# Nanobody design against a VOC domain-containing protein from Actinomycetes

Target sequence: MTVTLNHTIVPAADHREAARFFASVMGLEELPPAGRNGHFAPVRVNDTLTLDFMTVTDPEGHHLAFDVDPATFDAILSRIRTAGIPYGNDPTRPDNSRTDHPLCPRGLFFQDETGNLYEVMSPA

Starting nanobody, numbered sequentially along the chain: QVQLVESGGGLVQAGGSLRLSCAASGFTYSVWRMEWYRQAPGKEREGVASIRSFGHGTRYADSVKGRFTISRDNAKNTVYLQMNSLKPEDTAVYYCNVRAWSEDAIPLRYWGQGTQVTVSA

The two are predicted to dock like this:
């Protein structure tokens, strides 16, 4: 018996803006609006996982961590630097522009407007 | 220990101005966002303005756009709210709060005690 996470909700101040930001940085595909009144802005992470961004009043950010291959890490980091997005190697220092991560050879944290803390980890 | 101290509230006539300050101390983590909220009697607390500590960005509630300006002084770890063209509807207790992340990526949120703003007709 195999159990996989199919989807989860990510809170947002504005779900369309949050989904667009995340998808742009990560190089992922936004899907058409979903939910009863289009209240989800979905982003496909991989073949089995979708993130549903949903607008909530006064959202509290979630922390999500992603494993990526080194080429994908390079691409993400390049987009972060080009866009001037603050990033760092530690949740307590999300703006120090470092990628030396305690759990992997390279990793970074960045945040959206809501304050969701995204972590990207690479094996090299 | 973390402390937030608001000041600058008071009584003012409609059309007047006030400047609120919130001094933050005792942080060992990077604060990534500083915010102002308000709560009028019998109403839910609502967001007024926010400013990012990094990457520069501000947001305002629609009801205050063009009248209120949030700013910060990172050297003093202080956030300000300049309130112009005040209306009786702006009467509320104004709270500052800051957001940070712990070492374990737990969201941390700290609130001040509030400062009263009263706008008379």
């Amino acid at each position: 018996m195999t159990v996989t996470l199919n989807h989860t909700i990510v809170p947002a101040a504005d779900h369309r803006e949050a989904a667009r930001f995340f998808a742009s940085v990560m190089g992922l595909e936004e899907l058409p609006p979903a939910g009863r009144n289009g209240h989800f802005a979905p982003v496909r992470v991989n073949d089995t996982l979708t993130l549903d961004f949903m607008t909530v009043t006064d959202p509290e950010g979630h922390h999500l961590a992603f494993d990526v291959d080194p080429a994908t890490f390079d691409a993400i980091l390049s987009r972060i630097r080009t866009a001037g997005i603050p990033y760092g190697n530690d949740p307590t220092r999300p703006d120090n522009s470092r990628t030396d991560h305690p759990l992997c050879p390279r990793g970074l944290f960045f945040q959206d407007e809501t304050g969701n803390l995204y972590e990207v980890m690479s094996p090299a | 220990q973390v402390q937030l101290v608001e000041s600058g509230g008071g009584l003012v006539q409609a059309g007047g101005s006030l400047r609120l300050s919130c001094a933050a101390s005792g942080f060992t983590y990077s604060v990534w966002r500083m915010e102002w909220y308000r709560q009028a009697p019998g109403k839910e607390r609502e967001g007024v303005a926010s400013i990012r500590s990094f990457g520069h960005g501000t947001r305002y509630a629609d009801s205050v756009k063009g009248r209120f300006t949030i700013s910060r002084d990172n050297a003093k770890n202080t956030v300000y709210l300049q309130m112009n063209s005040l209306k009786p509807e702006d009467t509320a207790v104004y709270y500052c709060n800051v957001r940070a992340w712990s070492e374990d990526a737990i969201p941390l949120r700290y609130w001040g005690q509030g400062t009263q703003v009263t706008v008379s007709a």

All structures and binding effects described here are computed, not measured in a laboratory.

Trial 1. Y29Q in CDR1 and F54I in CDR2 are together predicted to improve binding. Nanobody residue 29 rests against target T92 before and after, and I54 takes over the phenylalanine's contacts with target P86, P94 and D95. A compact aliphatic side chain may fit the proline rings better, but the unchanged partners do not explain the gain or assign it to either edit. This design becomes the parent.

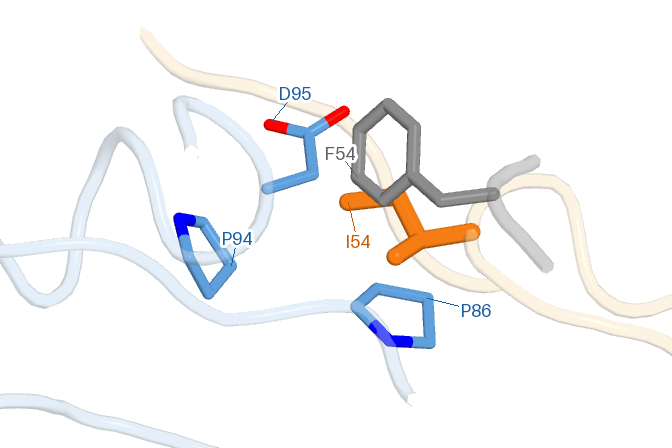
F54I beside target P86, P94 and D95, with the old side chain in gray, the new one in orange and target residues in blue. Only one of the repeated predictions is pictured each time, with dashes for its possible hydrogen bonds; the text counts only contacts that most of the models share.

Trial 2. With R99L and E103W in CDR3, the modelled interface deteriorates. R99 forms a salt bridge with target D58 and a hydrogen bond to the P59 backbone, neither of which leucine can supply. E103 lies against target T92, whereas tryptophan only grazes D90, P91 and T92. Nanobody Y37 also loses its hydrogen bond to target D58, and W101 and P107 lose contact with target G61 and E60, respectively. The parent stays.

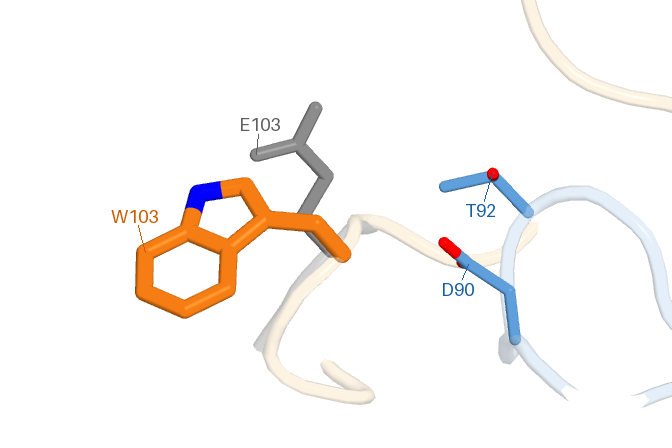
E103W with target D90 and T92.

Trial 3. T28Q in CDR1 is predicted to be tolerated, with essentially no change. Residue 28 hydrogen-bonds to target R93 through its backbone, which probably explains why the side chain matters little. Nanobody W101 gains contact with target H62, but the edit is not kept.

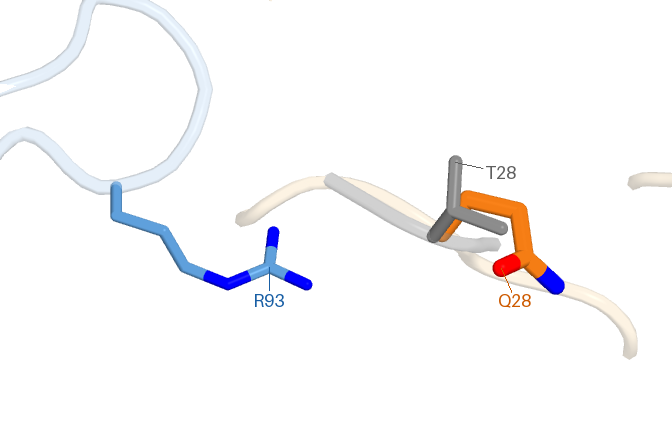
T28Q with target R93.

Trial 4. S30F in CDR1 with I54R in CDR2 is expected to give a much weaker binder. F30 keeps the backbone pairing with target T92 and reaches P94 and D95, but lacks the hydroxyl with which serine bonds to the T92 backbone. R54 forms a salt bridge with target D95 while leaving P86 and P94. The new contacts apparently do not repay those lost, and both edits are dropped.

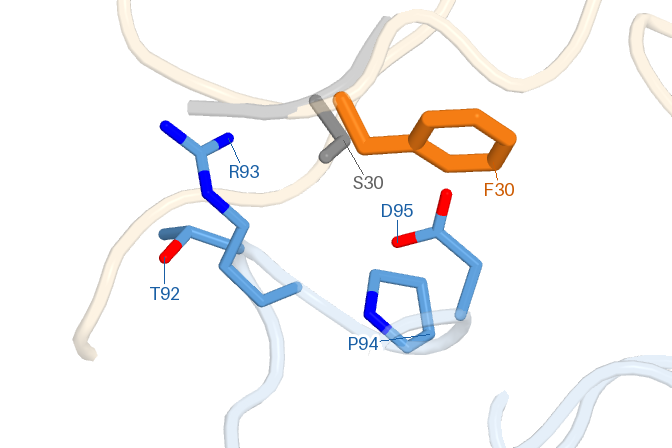
S30F with target T92, R93, P94 and D95.

Trial 5. R52Y in CDR2 and R99V in CDR3 are predicted to be severely damaging. In the parent, R52 pairs with target E113 and R99 with target D58, so the edits remove positive charge opposite separate acidic sites. That is a plausible cause, but the variant cannot be placed reliably on the target and its contacts are unknown. Neither edit is kept.

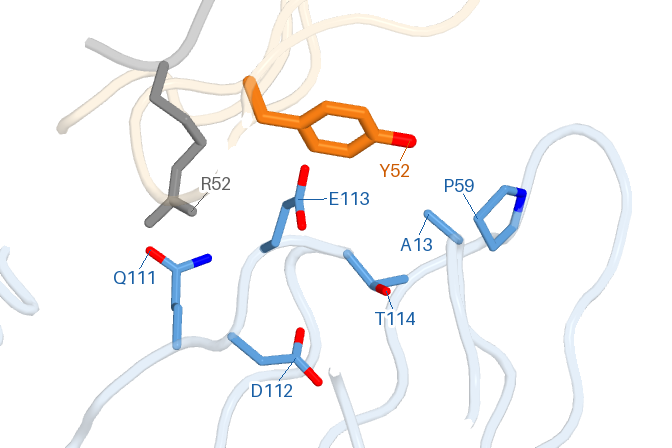
R52Y with target A13, P59, Q111, D112, E113 and T114.

Trial 6. Q29S in CDR1 and I54K in CDR2 are predicted to impair binding. The short serine hardly reaches target T92, and lysine, like arginine before it, gives up target P86 and P94 while forming a salt bridge with D95. Nanobody S30 now leans on target T92 without hydrogen-bonding to it, and T28 loses its bond to target R93, suggesting that CDR1 has shifted. The parent is unchanged.

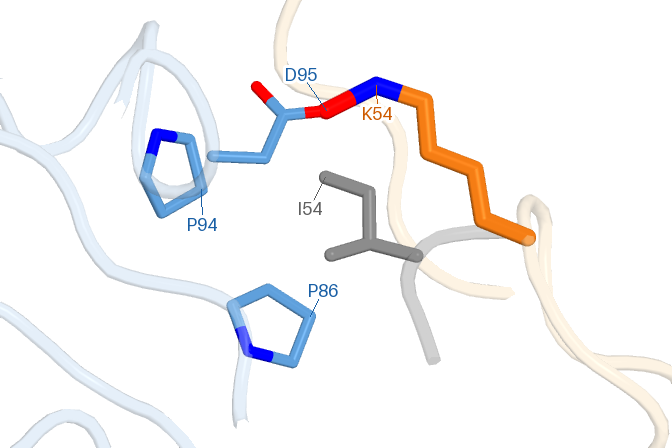
I54K with target P86, P94 and D95.

Trial 7. The CDR1 pair Q29Y and S30T is predicted to be harmless, though no advance. Tyrosine lies against target T92 as glutamine does. Threonine retains a hydroxyl, preserves serine's hydrogen bonds to the T92 backbone and adds contact with target P94. Nanobody T28 loses its bond to target R93, while W101 gains contact with target H62. These changes may offset one another, and the parent stays.

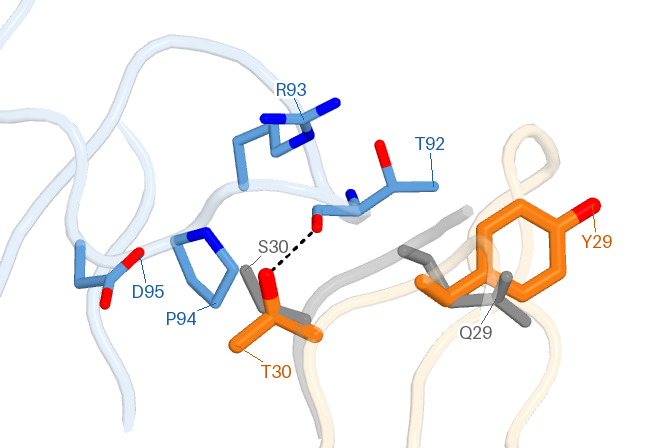
S30T and Q29Y with target T92, R93, P94 and D95.

Trial 8. S102V in CDR3 is predicted to be harmful. Both side chains only brush target P91 and T92, so the effect is probably indirect, perhaps through the shape of the loop. Nanobody W101 gains a hydrogen bond to the target G115 backbone but leaves P91, while E103 and T28 lose target T92 and R93, respectively. Serine is retained.

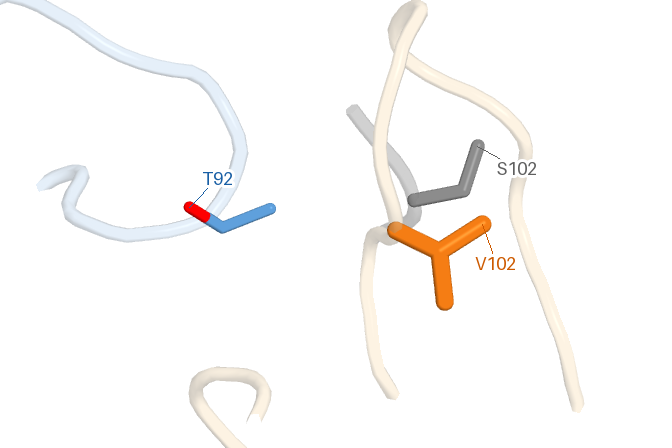
S102V with target T92.

Trial 9. R52T in CDR2 with P107F in CDR3 makes the modelled interface deteriorate sharply. Threonine is too short and uncharged to replace the salt bridge to target E113. CDR2 appears to slide, as I54 moves from target P94 and D95 to Q111 and D112, and the H56 backbone bonds to target E113. F107 extends proline's contact with target E60 to G61, but W101 leaves target P91. Either edit could contribute, and both are discarded.

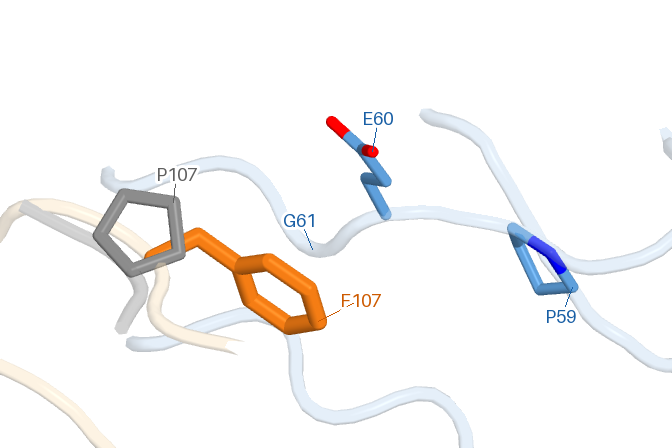
P107F with target P59, E60 and G61.

Trial 10. R99K and S102A in CDR3 are expected to yield a weaker binder. Lysine keeps the salt bridge to target D58 but not arginine's hydrogen bond to the P59 backbone. Alanine, like serine, sits at the fringe of target P91 and T92. Nanobody E103 and P107 lose contact with target T92 and E60, so preserving the charge at 99 does not preserve the loop's fit in this pair. The parent stands.

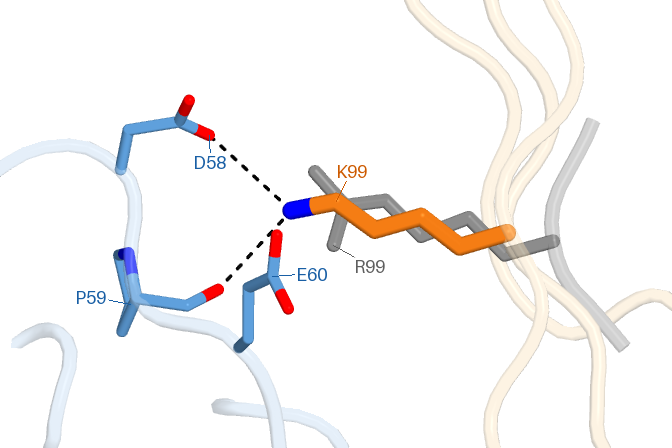
R99K with target D58, P59 and E60.

Trial 11. G55D in CDR2 is predicted to impair binding greatly. Glycine is marginally in contact with target P86, and aspartate finds no stable partner. Nanobody R52 loses its salt bridge to target E113, I54 leaves target P94, and T28 loses its bond to target R93. The turn may need glycine's backbone freedom, and a negative charge may be unwelcome near this acidic surface. Glycine stays.

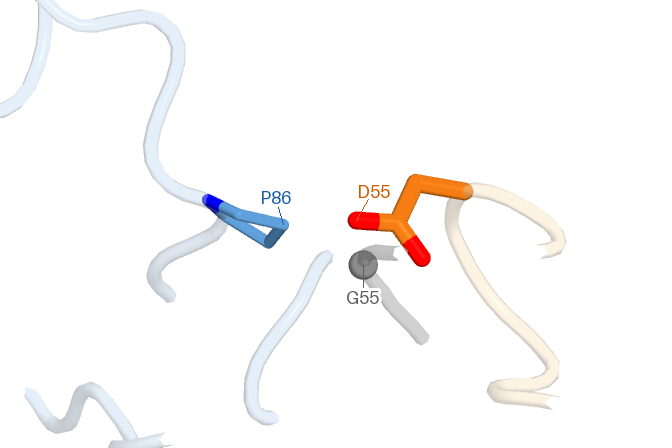
G55D with target P86.

Trial 12. I54H in CDR2 and E103L in CDR3 are predicted to be damaging. Histidine hydrogen-bonds to target D95 but, like the other polar replacements at 54, loses P86 and P94. Leucine maintains glutamate's contact with target T92. The lost proline contacts are the most visible explanation, although removing the charge at 103 could also matter. Neither edit is adopted.

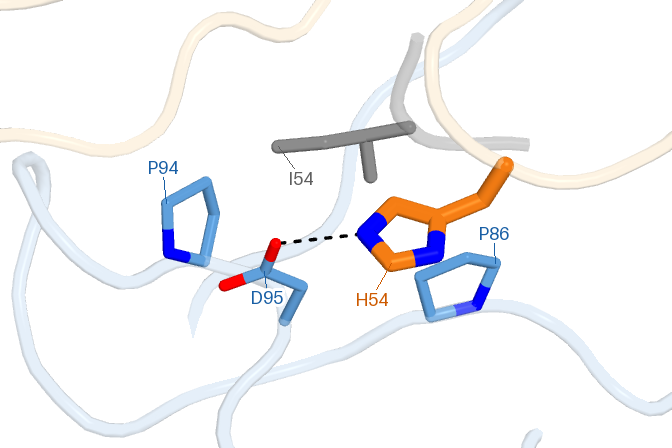
I54H with target P86, P94 and D95.

Trial 13. S102D in CDR3 is predicted to be advantageous. Aspartate skims target P91 and T92 just as serine does, so the contacts do not account for the gain. Since valine alone and alanine in a pair fared worse, this position may prefer a polar side chain. The S102D design is the new parent.

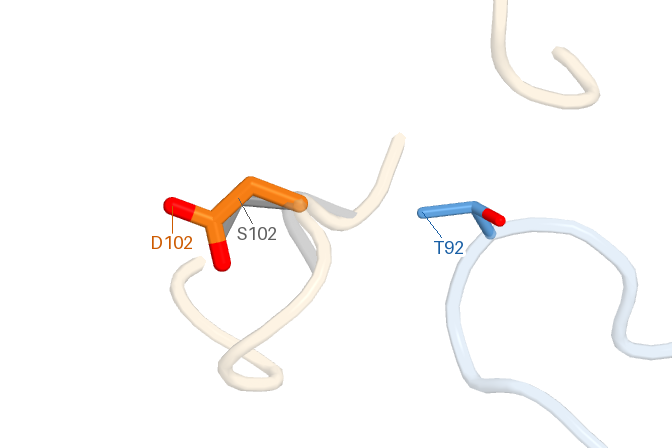
S102D with target T92.

Trial 14. The modelled interface deteriorates with R99N and E103S in CDR3. Asparagine has neither the reach nor the charge to hold target D58 and P59, and serine makes only glancing contact with target P91 and T92 where glutamate rested against T92. As in trial 2, nanobody Y37 loses target D58 and P107 loses target E60, hinting that R99 steadies nearby contacts. The parent is retained.

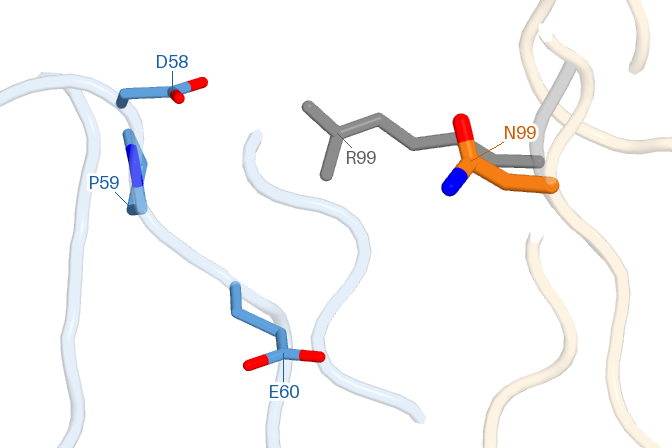
R99N with target D58, P59 and E60.

Trial 15. Combining R99K and P107N in CDR3 is predicted to be very harmful. This time lysine makes no salt bridge to target D58 and scarcely meets P59. N107 exchanges proline's contact with target E60 for a hydrogen bond to the G61 backbone. Nanobody S30 loses its side-chain bond to target T92, and E103 leaves T92 too. Removing the rigid proline may loosen CDR3, though its effect is not isolated. Both edits are dropped.

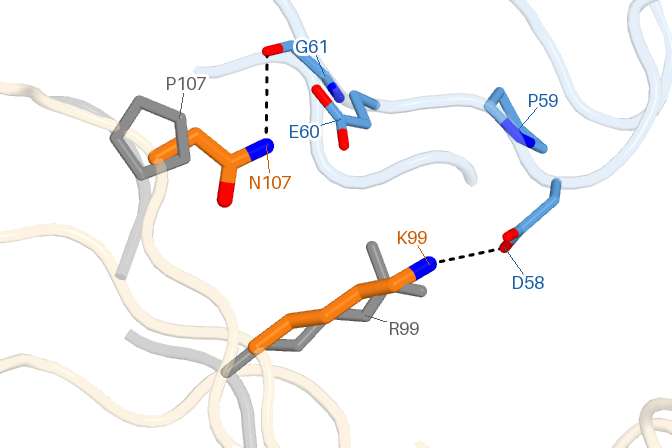
R99K and P107N with target D58, P59, E60 and G61.

Trial 16. A100M and D104S in CDR3 are expected to produce a stronger binder. Neither position has a lasting target contact before or after, so the benefit is probably indirect and cannot be credited to one edit. Nanobody R33 gains a salt bridge with target E113, W101 gains contact with target G115, and framework E35 is no longer close to the like-charged target D58. R99 loses its hydrogen bond to the target P59 backbone but keeps its salt bridge. This design becomes the parent.

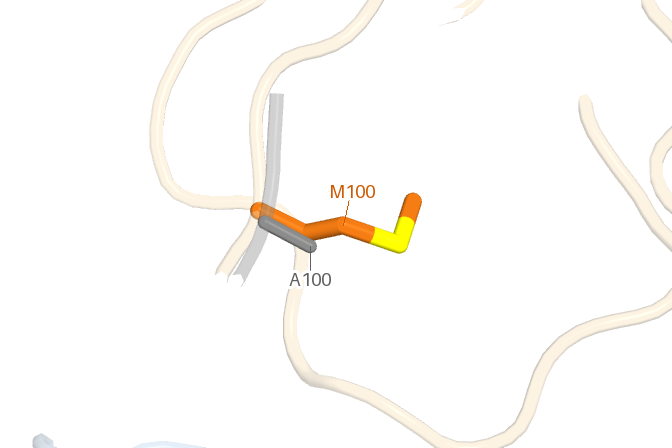
A100M, with no target residue close enough to be drawn.

Trial 17. Q29Y in CDR1 and I54F in CDR2, which restore the starting residues, are predicted to be highly damaging. Residue 29 still meets target T92, and residue 54 still meets target P86, P94 and D95. Nanobody W101 trades target G115 for H63, while Y37 and R59 gain close contact with target D58 and A13, respectively. These shifts do not explain so large a loss. Tyrosine at 29 was tolerated in trial 7, which points tentatively to F54. The parent keeps Q29 and I54.

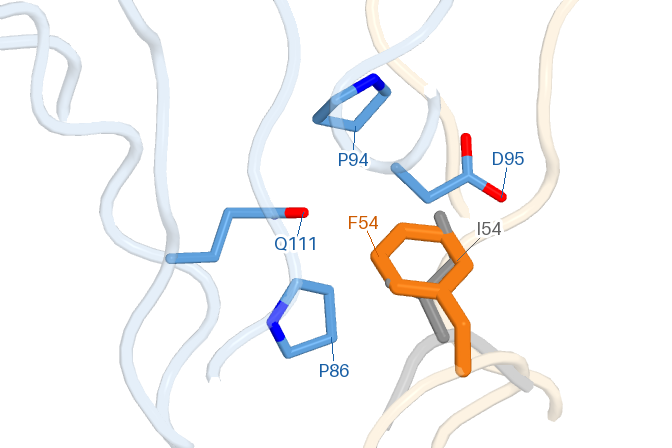
I54F with target P86, P94, D95 and Q111.

Trial 18. G55A in CDR2 is predicted to impair binding. Alanine makes fuller contact with target P86, but nanobody R52 now only lies against target E113, without a salt bridge. Nanobody W101 exchanges target G115 for G61, and E35 again approaches target D58. Both replacements of G55 break the R52 salt bridge, suggesting that even a small side chain disturbs this turn. The edit is not kept.

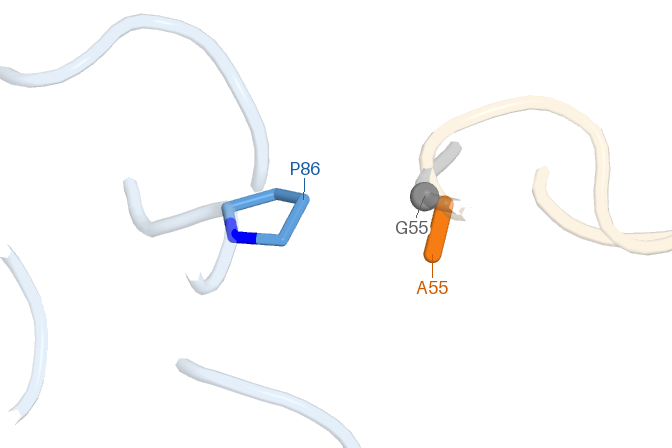
G55A with target P86.

The best design is that of trial 16, carrying Y29Q, F54I, A100M, S102D and D104S. It is predicted to bind far better than the starting nanobody, and its interface is modelled with confidence.

Final sequence: QVQLVESGGGLVQAGGSLRLSCAASGFTQSVWRMEWYRQAPGKEREGVASIRSIGHGTRYADSVKGRFTISRDNAKNTVYLQMNSLKPEDTAVYYCNVRMWDESAIPLRYWGQGTQVTVSA

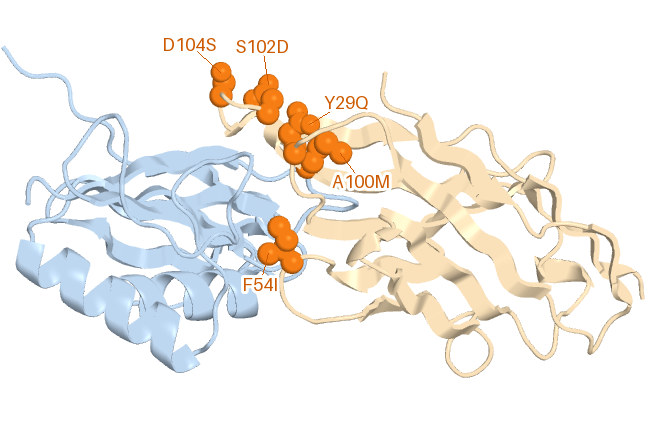
The final complex, with the target in pale blue, the nanobody in pale orange and the side chains that differ from the start as orange spheres.

Against this target, the predictions favor arginines facing the acidic sites. Nanobody R33, R52 and R59 pair with target E113, while R99 and R109 pair with target D58, supported by a hydrogen bond from Y37. Every variant replacing R52 or R99 fares worse, even with lysine at 99, although each also carries a second edit.

The target's loop from P91 to D95 is best met by backbone hydrogen bonds from nanobody residues 28 and 30, a small hydroxyl side chain at 30, and side chains long enough to reach target T92 at 29 and 103. Target P86 and P94 appear to suit isoleucine at 54, with glycine beside it at 55. In CDR3, W101, never varied here, lies against target P91, G115, N116 and L117, while A105 meets target H63 and P91, and P107 meets target E60. Away from the main contacts, the models favor aspartate at 102 and the pairing of M100 with S104.

The predictions argue against any side chain at 55, a nonpolar residue at 102, bulk at 30, loss of the proline at 107, and trading the proline contacts of I54 for a polar bond to target D95. Only the cautions about G55 and valine at 102 rest on single edits, and the others are inferred from pairs.